The site before us poses a mixed chemical problem. Its helices display greasy side chains right beside acidic and basic ones, so a binder must cover the nonpolar patches while finding partners for the charges. It belongs to a PTS EIIA type-4 domain-containing protein from an unclassified Candidatus Riflebacteria organism.

Here is the target: MVGIVVITHGMLSEQMLATASLIMGAPENVHAVTFTARDSLDDLRKNAGTAIEPYLNEGCLVLTDIMGGSATNICVEFMKNEKVEVITGVNLPMLLDAIGRREVAEIKELARKVQESGCKSIINLKEFFEKRAAKKA

And here is our starting minibinder, 67 residues long: MSEADRELRRLIREFRRAADEIDQAAIYRVAYKIYRLIKNNPNISEKVLREAKRAFKDGDYDGSEIF

Predicted complex (target, then binder):
């Protein structure tokens, strides 16, 4: 099974997994890696490596919080493996889509579709309703 | 029609309701149930699989992996 690893500054990754579990049920092979003030960069690298390593043959989708942050920079080394895909800017729709879609998608297609889902999920709600009102007119 | 076909049609209806209500959490939850059902039931008819594909397309959800 393709693994999913969420790597964030602070406790965001753990809270995202907790929230996804409420919506989807408690999925297996989904892991959170935190990076707190107590962690060194070497701790982050070791913890990320430990989470990703079991999935190097099947594929691992890594979701990070912010481009250019410590989590993303550590992941540059791991994505040298063609079975590891890294997407930045994680949001809840990305994680939910990944959990379901990995049942049927291989790692490269999974990453592409999850990125698309994440981007499409971001809606300016005021503009959304203004467009609906304009269509009625 | 098999039990799996019948269950997939139930999930398709649930998906269409979630899409109509713009309930993104339900969309992802029901899509997950659909994927697991299809993966675990290779005997689902092509007709009902096409119904699922159409439901995903109508709800602006890319489900091309099913086919």
């Amino acid at each position: 099974m393709v693994g999913i690893v969420v790597i964030t500054h602070g406790m965001l990754s753990e809270q995202m997994l907790a929230t996804a579990s409420l919506i989807m049920g408690a999925p297996e092979n989904v892991h959170a890696v935190t990076f707190t003030a107590r962690d060194s960069l070497d701790d982050l690298r070791k913890n990320a490596g430990t989470a990703i390593e079991p999935y190097l043959n099947e594929g691992c989708l890594v979701l990070t919080d912010i481009m250019g942050g410590s989590a993303t920079n550590i992941c540059v080394e791991f994505m040298k493996n063609e079975k590891v895909e890294v997407i930045t800017g994680v949001n809840l729709p990305m994680l939910l889509d990944a959990i379901g879609r990995r049942e049927v998608a291989e790692i490269k297609e999974l990453a592409r579709k999850v990125q698309e889902s994440g981007c499409k999920s971001i809606i300016n709600l005021k503009e959304f309703f203004e467009k609906r009102a304009a269509k009625k007119a | 029609m098999s039990e799996a076909d019948r269950e997939l049609r139930r999930l398709i209806r649930e998906f269409r309701r979630a899409a109509d209500e713009i309930d993104q959490a339900a969309i992802y939850r029901v899509a997950y149930k659909i994927y697991r059902l299809i993966k675990n039931n290779p005997n689902i008819s092509e007709k009902v699989l096409r119904e699922a594909k159409r439901a995903f397309k109508d709800g602006d959800y890319d489900g091309s992996e099913i086919f």

Every structure and outcome here comes from prediction, and nothing has been measured at the bench. The binder meets the target mainly through its second helix and a loop near its C-terminus. Each round mutates the working design, the best binder so far, and is judged against it.

We begin with p.Tyr35His, which is predicted to be tolerated. In the binder's second helix, tyrosine lies against target Gly100, Arg101 and Val104. The smaller histidine ring gives up Arg101 but still covers the other two, which may be enough. With nothing gained, we keep tyrosine.

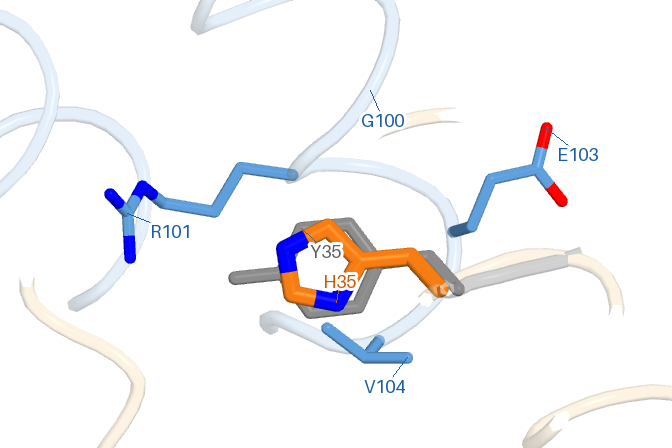
Here is p.Tyr35His by target Gly100, Arg101 and Val104, with the old side chain gray, the new one orange and target residues blue, as in every close-up. Dashes in these pictures mark polar contacts in a single prediction; only those that persist from model to model count as bonds in the text.

Round two, p.Tyr28Lys, leaves the modelled interaction about as strong as before. Both side chains rest on target Pro93, Leu96 and Asp97. Lysine adds a salt bridge to Asp97, but binder Tyr61 loses its hydrogen bond to that same aspartate, so gain and loss may cancel. The working design stands.

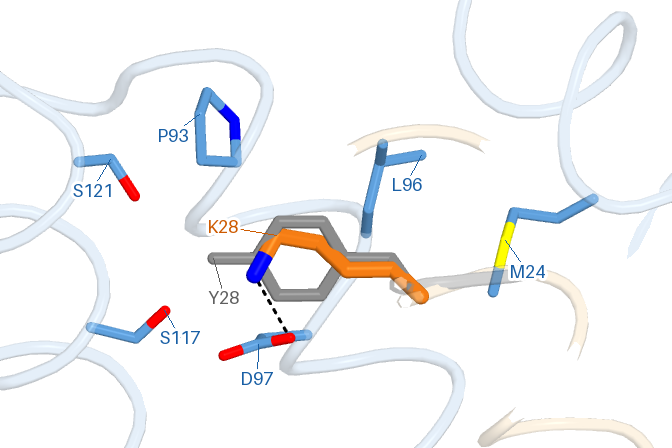
We see p.Tyr28Lys among target Pro93, Leu96 and Asp97.

Round three pairs p.Tyr28Phe with p.Ile66Val, and the modelled interaction gets stronger. Phenylalanine keeps tyrosine's three neighbours while shedding a hydroxyl that may be costly to bury. In the C-terminal loop, valine settles against target Val104, where isoleucine had no lasting contact. Either could be responsible, and both enter the working design.

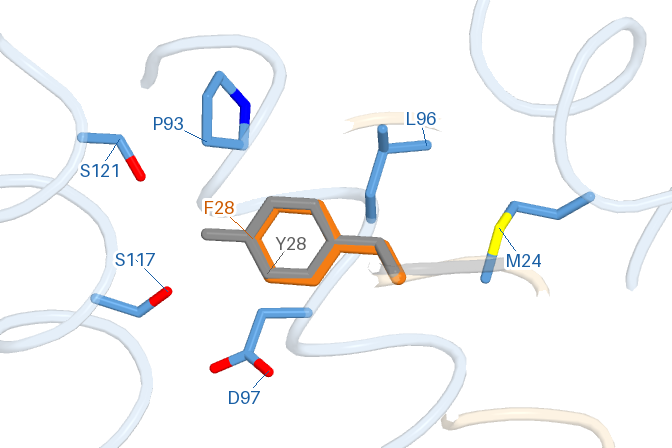
This view shows p.Tyr28Phe with target Pro93, Leu96 and Asp97.

Next come p.Ala25Ile and p.Phe28Arg, together predicted to be damaging. Isoleucine, in the second helix, touches target Ile23 just as alanine does. Arginine retains the ring's neighbours, forms a salt bridge with target Asp97 and hydrogen-bonds to Ser117. Added polar contacts thus guarantee nothing, though we cannot divide the blame. Both are dropped.

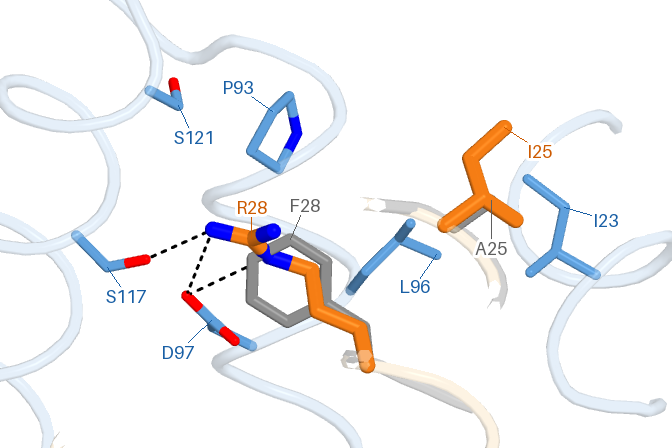
The mutations p.Ala25Ile and p.Phe28Arg appear with target Ile23, Asp97 and Ser117.

With p.Ala25Val and p.Arg29His in round five, the modelled interaction gets much weaker. Valine stays on target Ile23. One turn along the helix, arginine only grazes target Ile23 and Met24, whereas histidine presses on Met24. Binder Tyr32 also loses target Ile99, and although contacts form elsewhere, the helix may be seated less well. We keep neither.

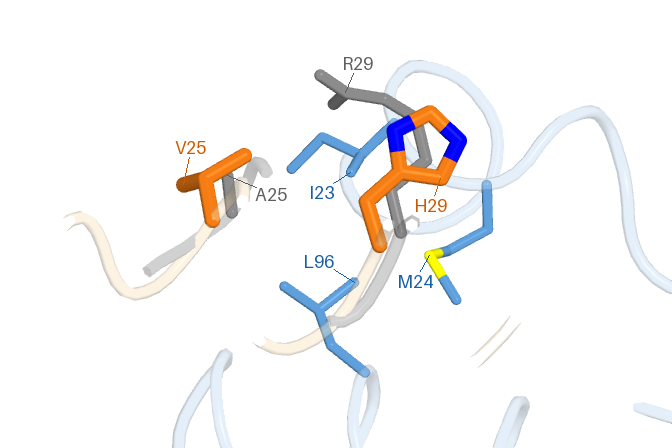
Target Ile23, Met24 and Leu96 accompany p.Ala25Val and p.Arg29His.

Round six takes p.Ala25Val alone, and it is predicted to be damaging, though less so than the pair. Target Ile23 remains the sole partner. Perhaps space is tight, and valine's branched side chain also suits a helix less well than alanine. The comparison suggests that histidine at binder position 29 adds its own cost. Alanine stays.

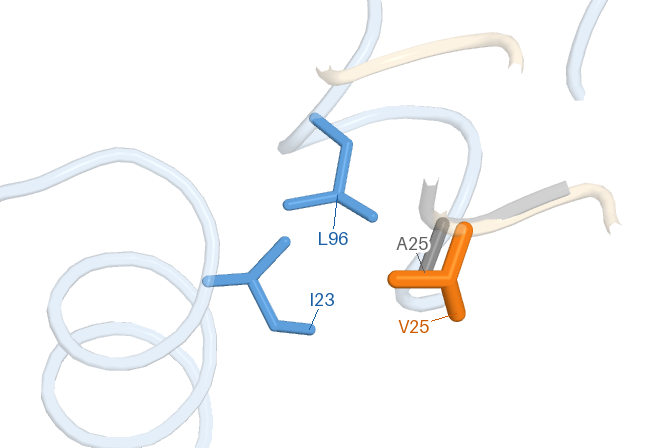
Here p.Ala25Val sits beside target Ile23 and Leu96.

At the same position, p.Ala25His is predicted to be severely damaging. The contact is still target Ile23, so the list of partners offers no explanation. I would infer that a bulky, polar ring fits poorly where a methyl group suffices. We discard it.

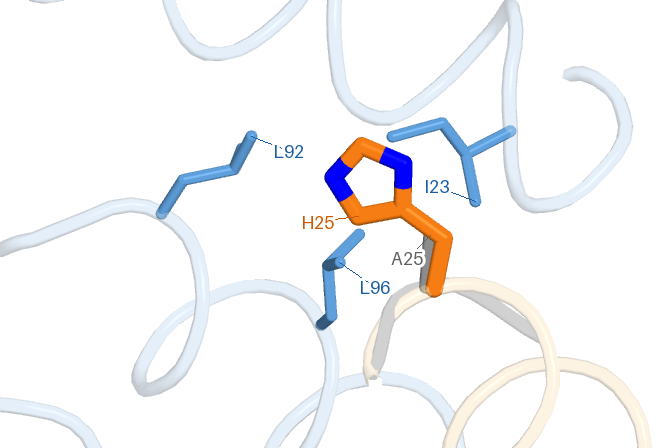
We see p.Ala25His near target Ile23, Leu92 and Leu96.

In round eight, p.Phe28Met makes the modelled interaction far weaker. Methionine reaches the same target Pro93, Leu96 and Asp97, so again the contacts are silent on the cause. A rigid, flat ring may fit better than a flexible nonpolar chain, although lysine's match with tyrosine warns us against calling a ring essential. Phenylalanine remains.

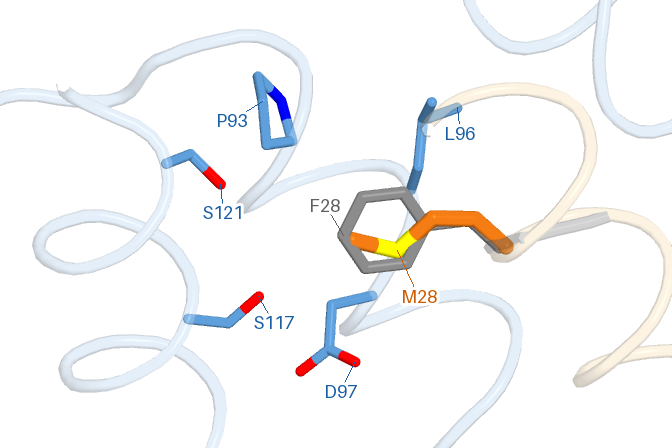
The mutation p.Phe28Met is shown with target Pro93, Leu96 and Asp97.

Round nine combines p.Ala25Gln with p.Glu65Pro, and the prediction is heavy damage. Glutamine simply meets target Ile23. In the loop, proline lies against target Val104, Ala105 and Glu109 but forfeits glutamate's salt bridges to Arg101 and Lys113, while binder Ser64 loses its hydrogen bond to target Lys113. Extra bulk at 25 and lost charge at 65 are both plausible causes. Neither mutation survives.

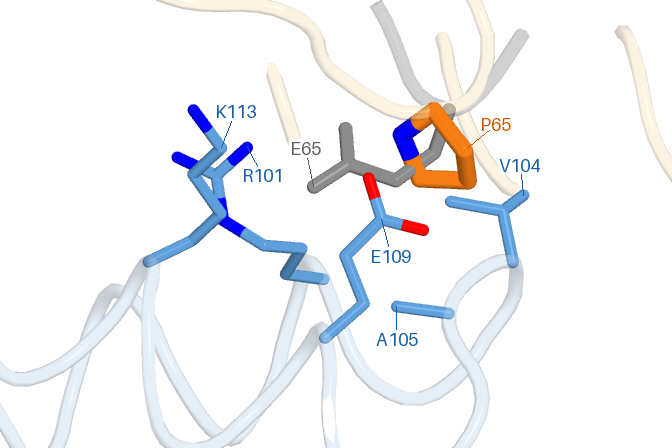
This is p.Glu65Pro among target Arg101, Val104, Ala105, Glu109 and Lys113.

We turn to p.Ile22Lys, which is predicted to be strongly damaging. Isoleucine, in the loop before the second helix, leans on target Phe128. With lysine, no reliable bound arrangement emerges, so we have no new contacts to read. Plausibly a nonpolar anchor is lost, and a positive charge is unwelcome near target Arg132. We retain isoleucine.

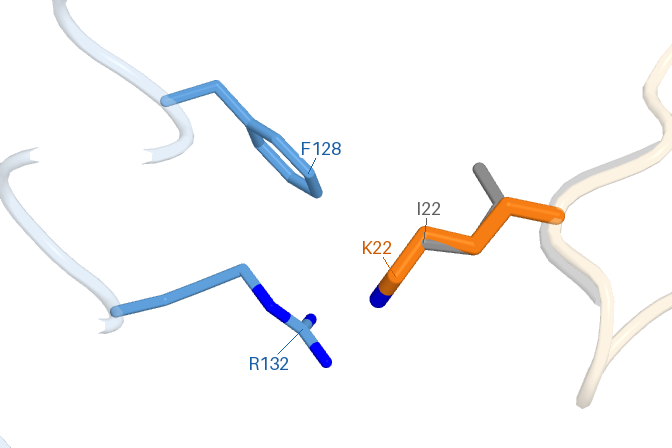
With the variant laid onto the earlier design's pose, p.Ile22Lys appears by target Phe128 and Arg132.

Round eleven brings p.Asp62Glu, predicted to be advantageous. This loop residue keeps its backbone hydrogen bond to target Arg101 and its salt bridge to Lys113. The extra methylene seems to ease the acid away from target Glu116, though that closeness returns in later models. The loop also rearranges: binder Tyr61 and Ser64 now hydrogen-bond to target Arg101, while binder Glu65 leaves that arginine for target Glu109 and Arg112. Glu62 joins the working design.

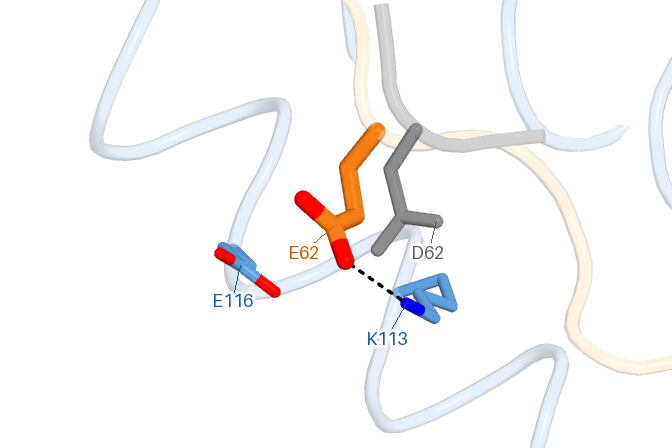
Target Lys113 and Glu116 are drawn beside p.Asp62Glu.

Then we apply p.Tyr32Lys, p.Glu46Lys and p.Glu65Asp together, and the modelled interaction gets stronger. The hydrocarbon stem of Lys32 preserves tyrosine's packing on target Met24, Ile99 and Gly100, though not on Glu103. Position 46, in the third helix, has no persistent target contact either way. Asp65 keeps the salt bridge to target Arg112 and adds one to Lys113. Elsewhere, binder Arg29 hydrogen-bonds to the backbone of target Ile23, and binder Arg36 pairs with target Glu103. We cannot credit any one mutation, and all three carry forward.

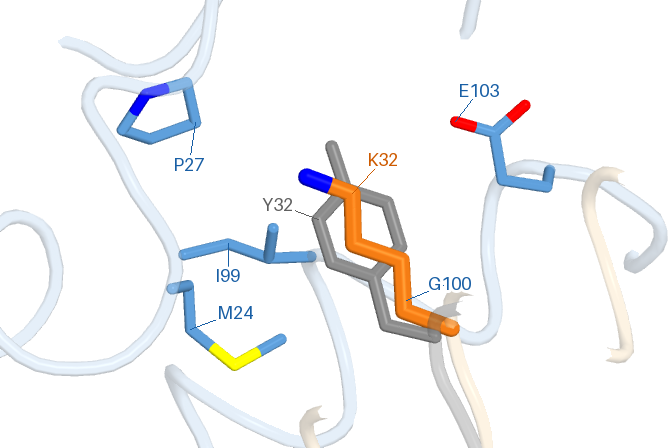
Here p.Tyr32Lys lies by target Met24, Ile99, Gly100 and Glu103.

For p.Glu62Ala in round thirteen, the modelled interaction gets dramatically weaker. Glutamate holds target Lys113 and Arg101, while alanine holds nothing consistently. Binder Tyr61 and Gly63 lose their hydrogen bonds to those residues too, suggesting that the acid positions the whole loop. We keep glutamate.

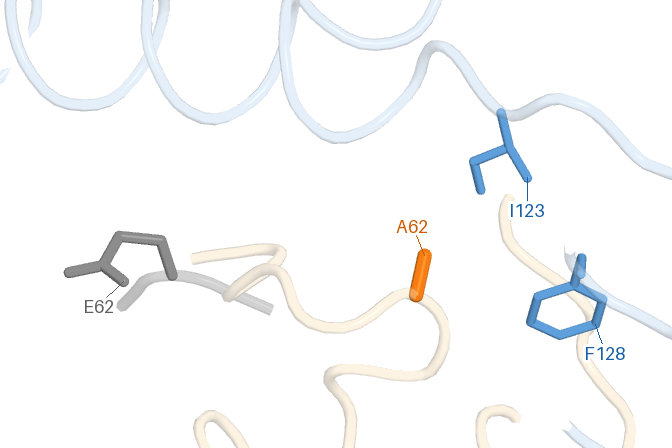
With the old binder laid onto the new pose, p.Glu62Ala is shown with target Ile123 and Phe128.

Round fourteen, p.Asp65Gln, is predicted to be damaging. Glutamine preserves the packing and backbone hydrogen bond with target Glu109 and removes the clash of like charges there. But both salt bridges, to target Arg112 and Lys113, disappear, and they apparently matter more than the repulsion. Aspartate stays.

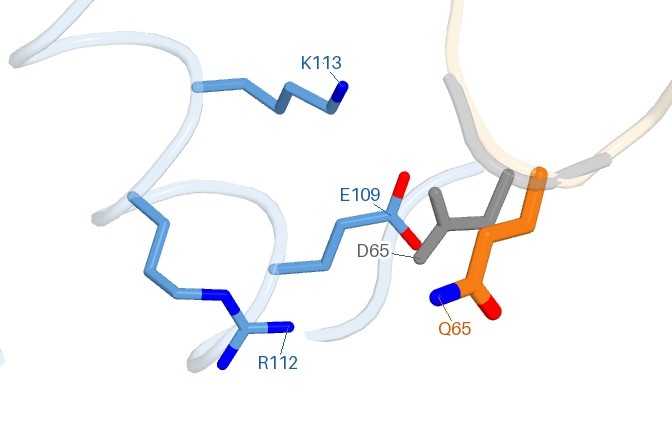
We see p.Asp65Gln with target Glu109, Arg112 and Lys113.

Back in the second helix, p.Val30Ile is predicted to be tolerated. Neither side chain engages the target steadily. Binder Ser64 gains a hydrogen bond to target Glu109 and binder Tyr35 loses one to target Arg101, perhaps an even trade. The working design is unchanged.

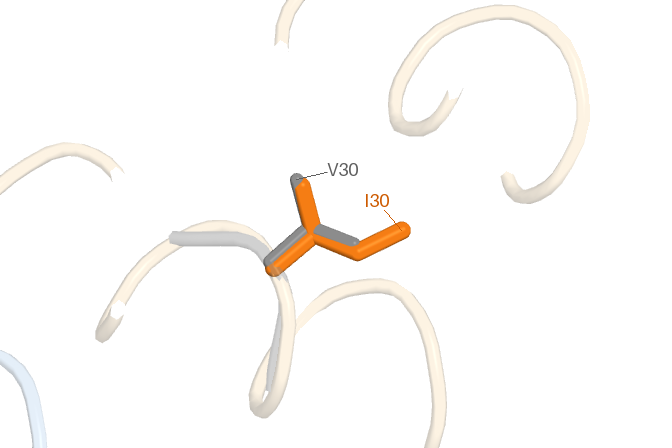
The mutation p.Val30Ile appears with no target residue near enough to draw.

In round sixteen, p.Arg50Lys makes no appreciable difference to the modelled interaction. This third-helix position keeps its positive charge and has no stable contact with the target before or after, which probably explains the result. We keep arginine.

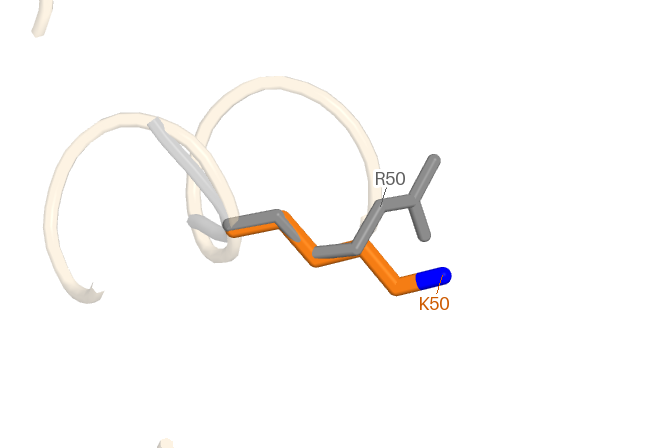
This view shows p.Arg50Lys, with the target too distant to be drawn.

Our best design therefore carries p.Tyr28Phe, p.Tyr32Lys, p.Glu46Lys, p.Asp62Glu, p.Glu65Asp and p.Ile66Val. Its modelled interaction is far stronger than the starting one, and its interface is predicted with confidence.

Here is its sequence: MSEADRELRRLIREFRRAADEIDQAAIFRVAKKIYRLIKNNPNISKKVLREAKRAFKDGDYEGSDVF

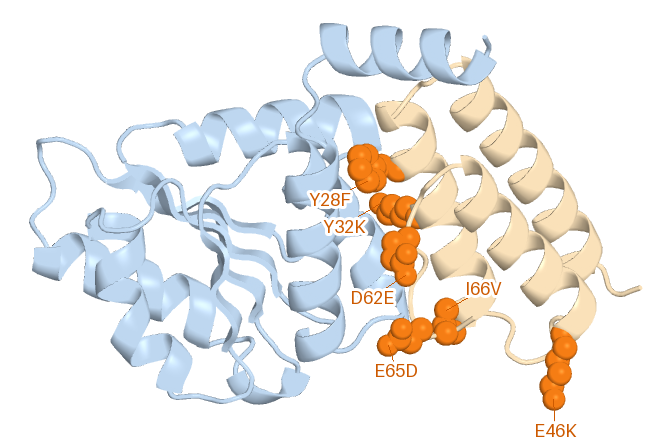
The whole final complex shows the target in pale blue, the binder in pale orange and the side chains changed from the start as orange spheres.

So what does this target want? Along the binder's second helix and the loop leading into it, the predictions favor close nonpolar fit: isoleucine at 22 against target Phe128, little alanine at 25 beside target Ile23, and phenylalanine at 28 over target Pro93 and Leu96. Binder position 32 accepts lysine and 35 either ring tried, while binder Arg36 and Lys39 answer target Glu103.

In the C-terminal loop, the predictions favor acids facing the target's bases: glutamate at 62 for Lys113 and aspartate at 65 for Arg112 and Lys113, with the binder's Val66 resting on target Val104. They argue against enlarging binder position 25, placing lysine at 22, methionine at 28 or probably histidine at 29, and neutralizing either of those acids. Conservative swaps away from the interface are predicted to buy little.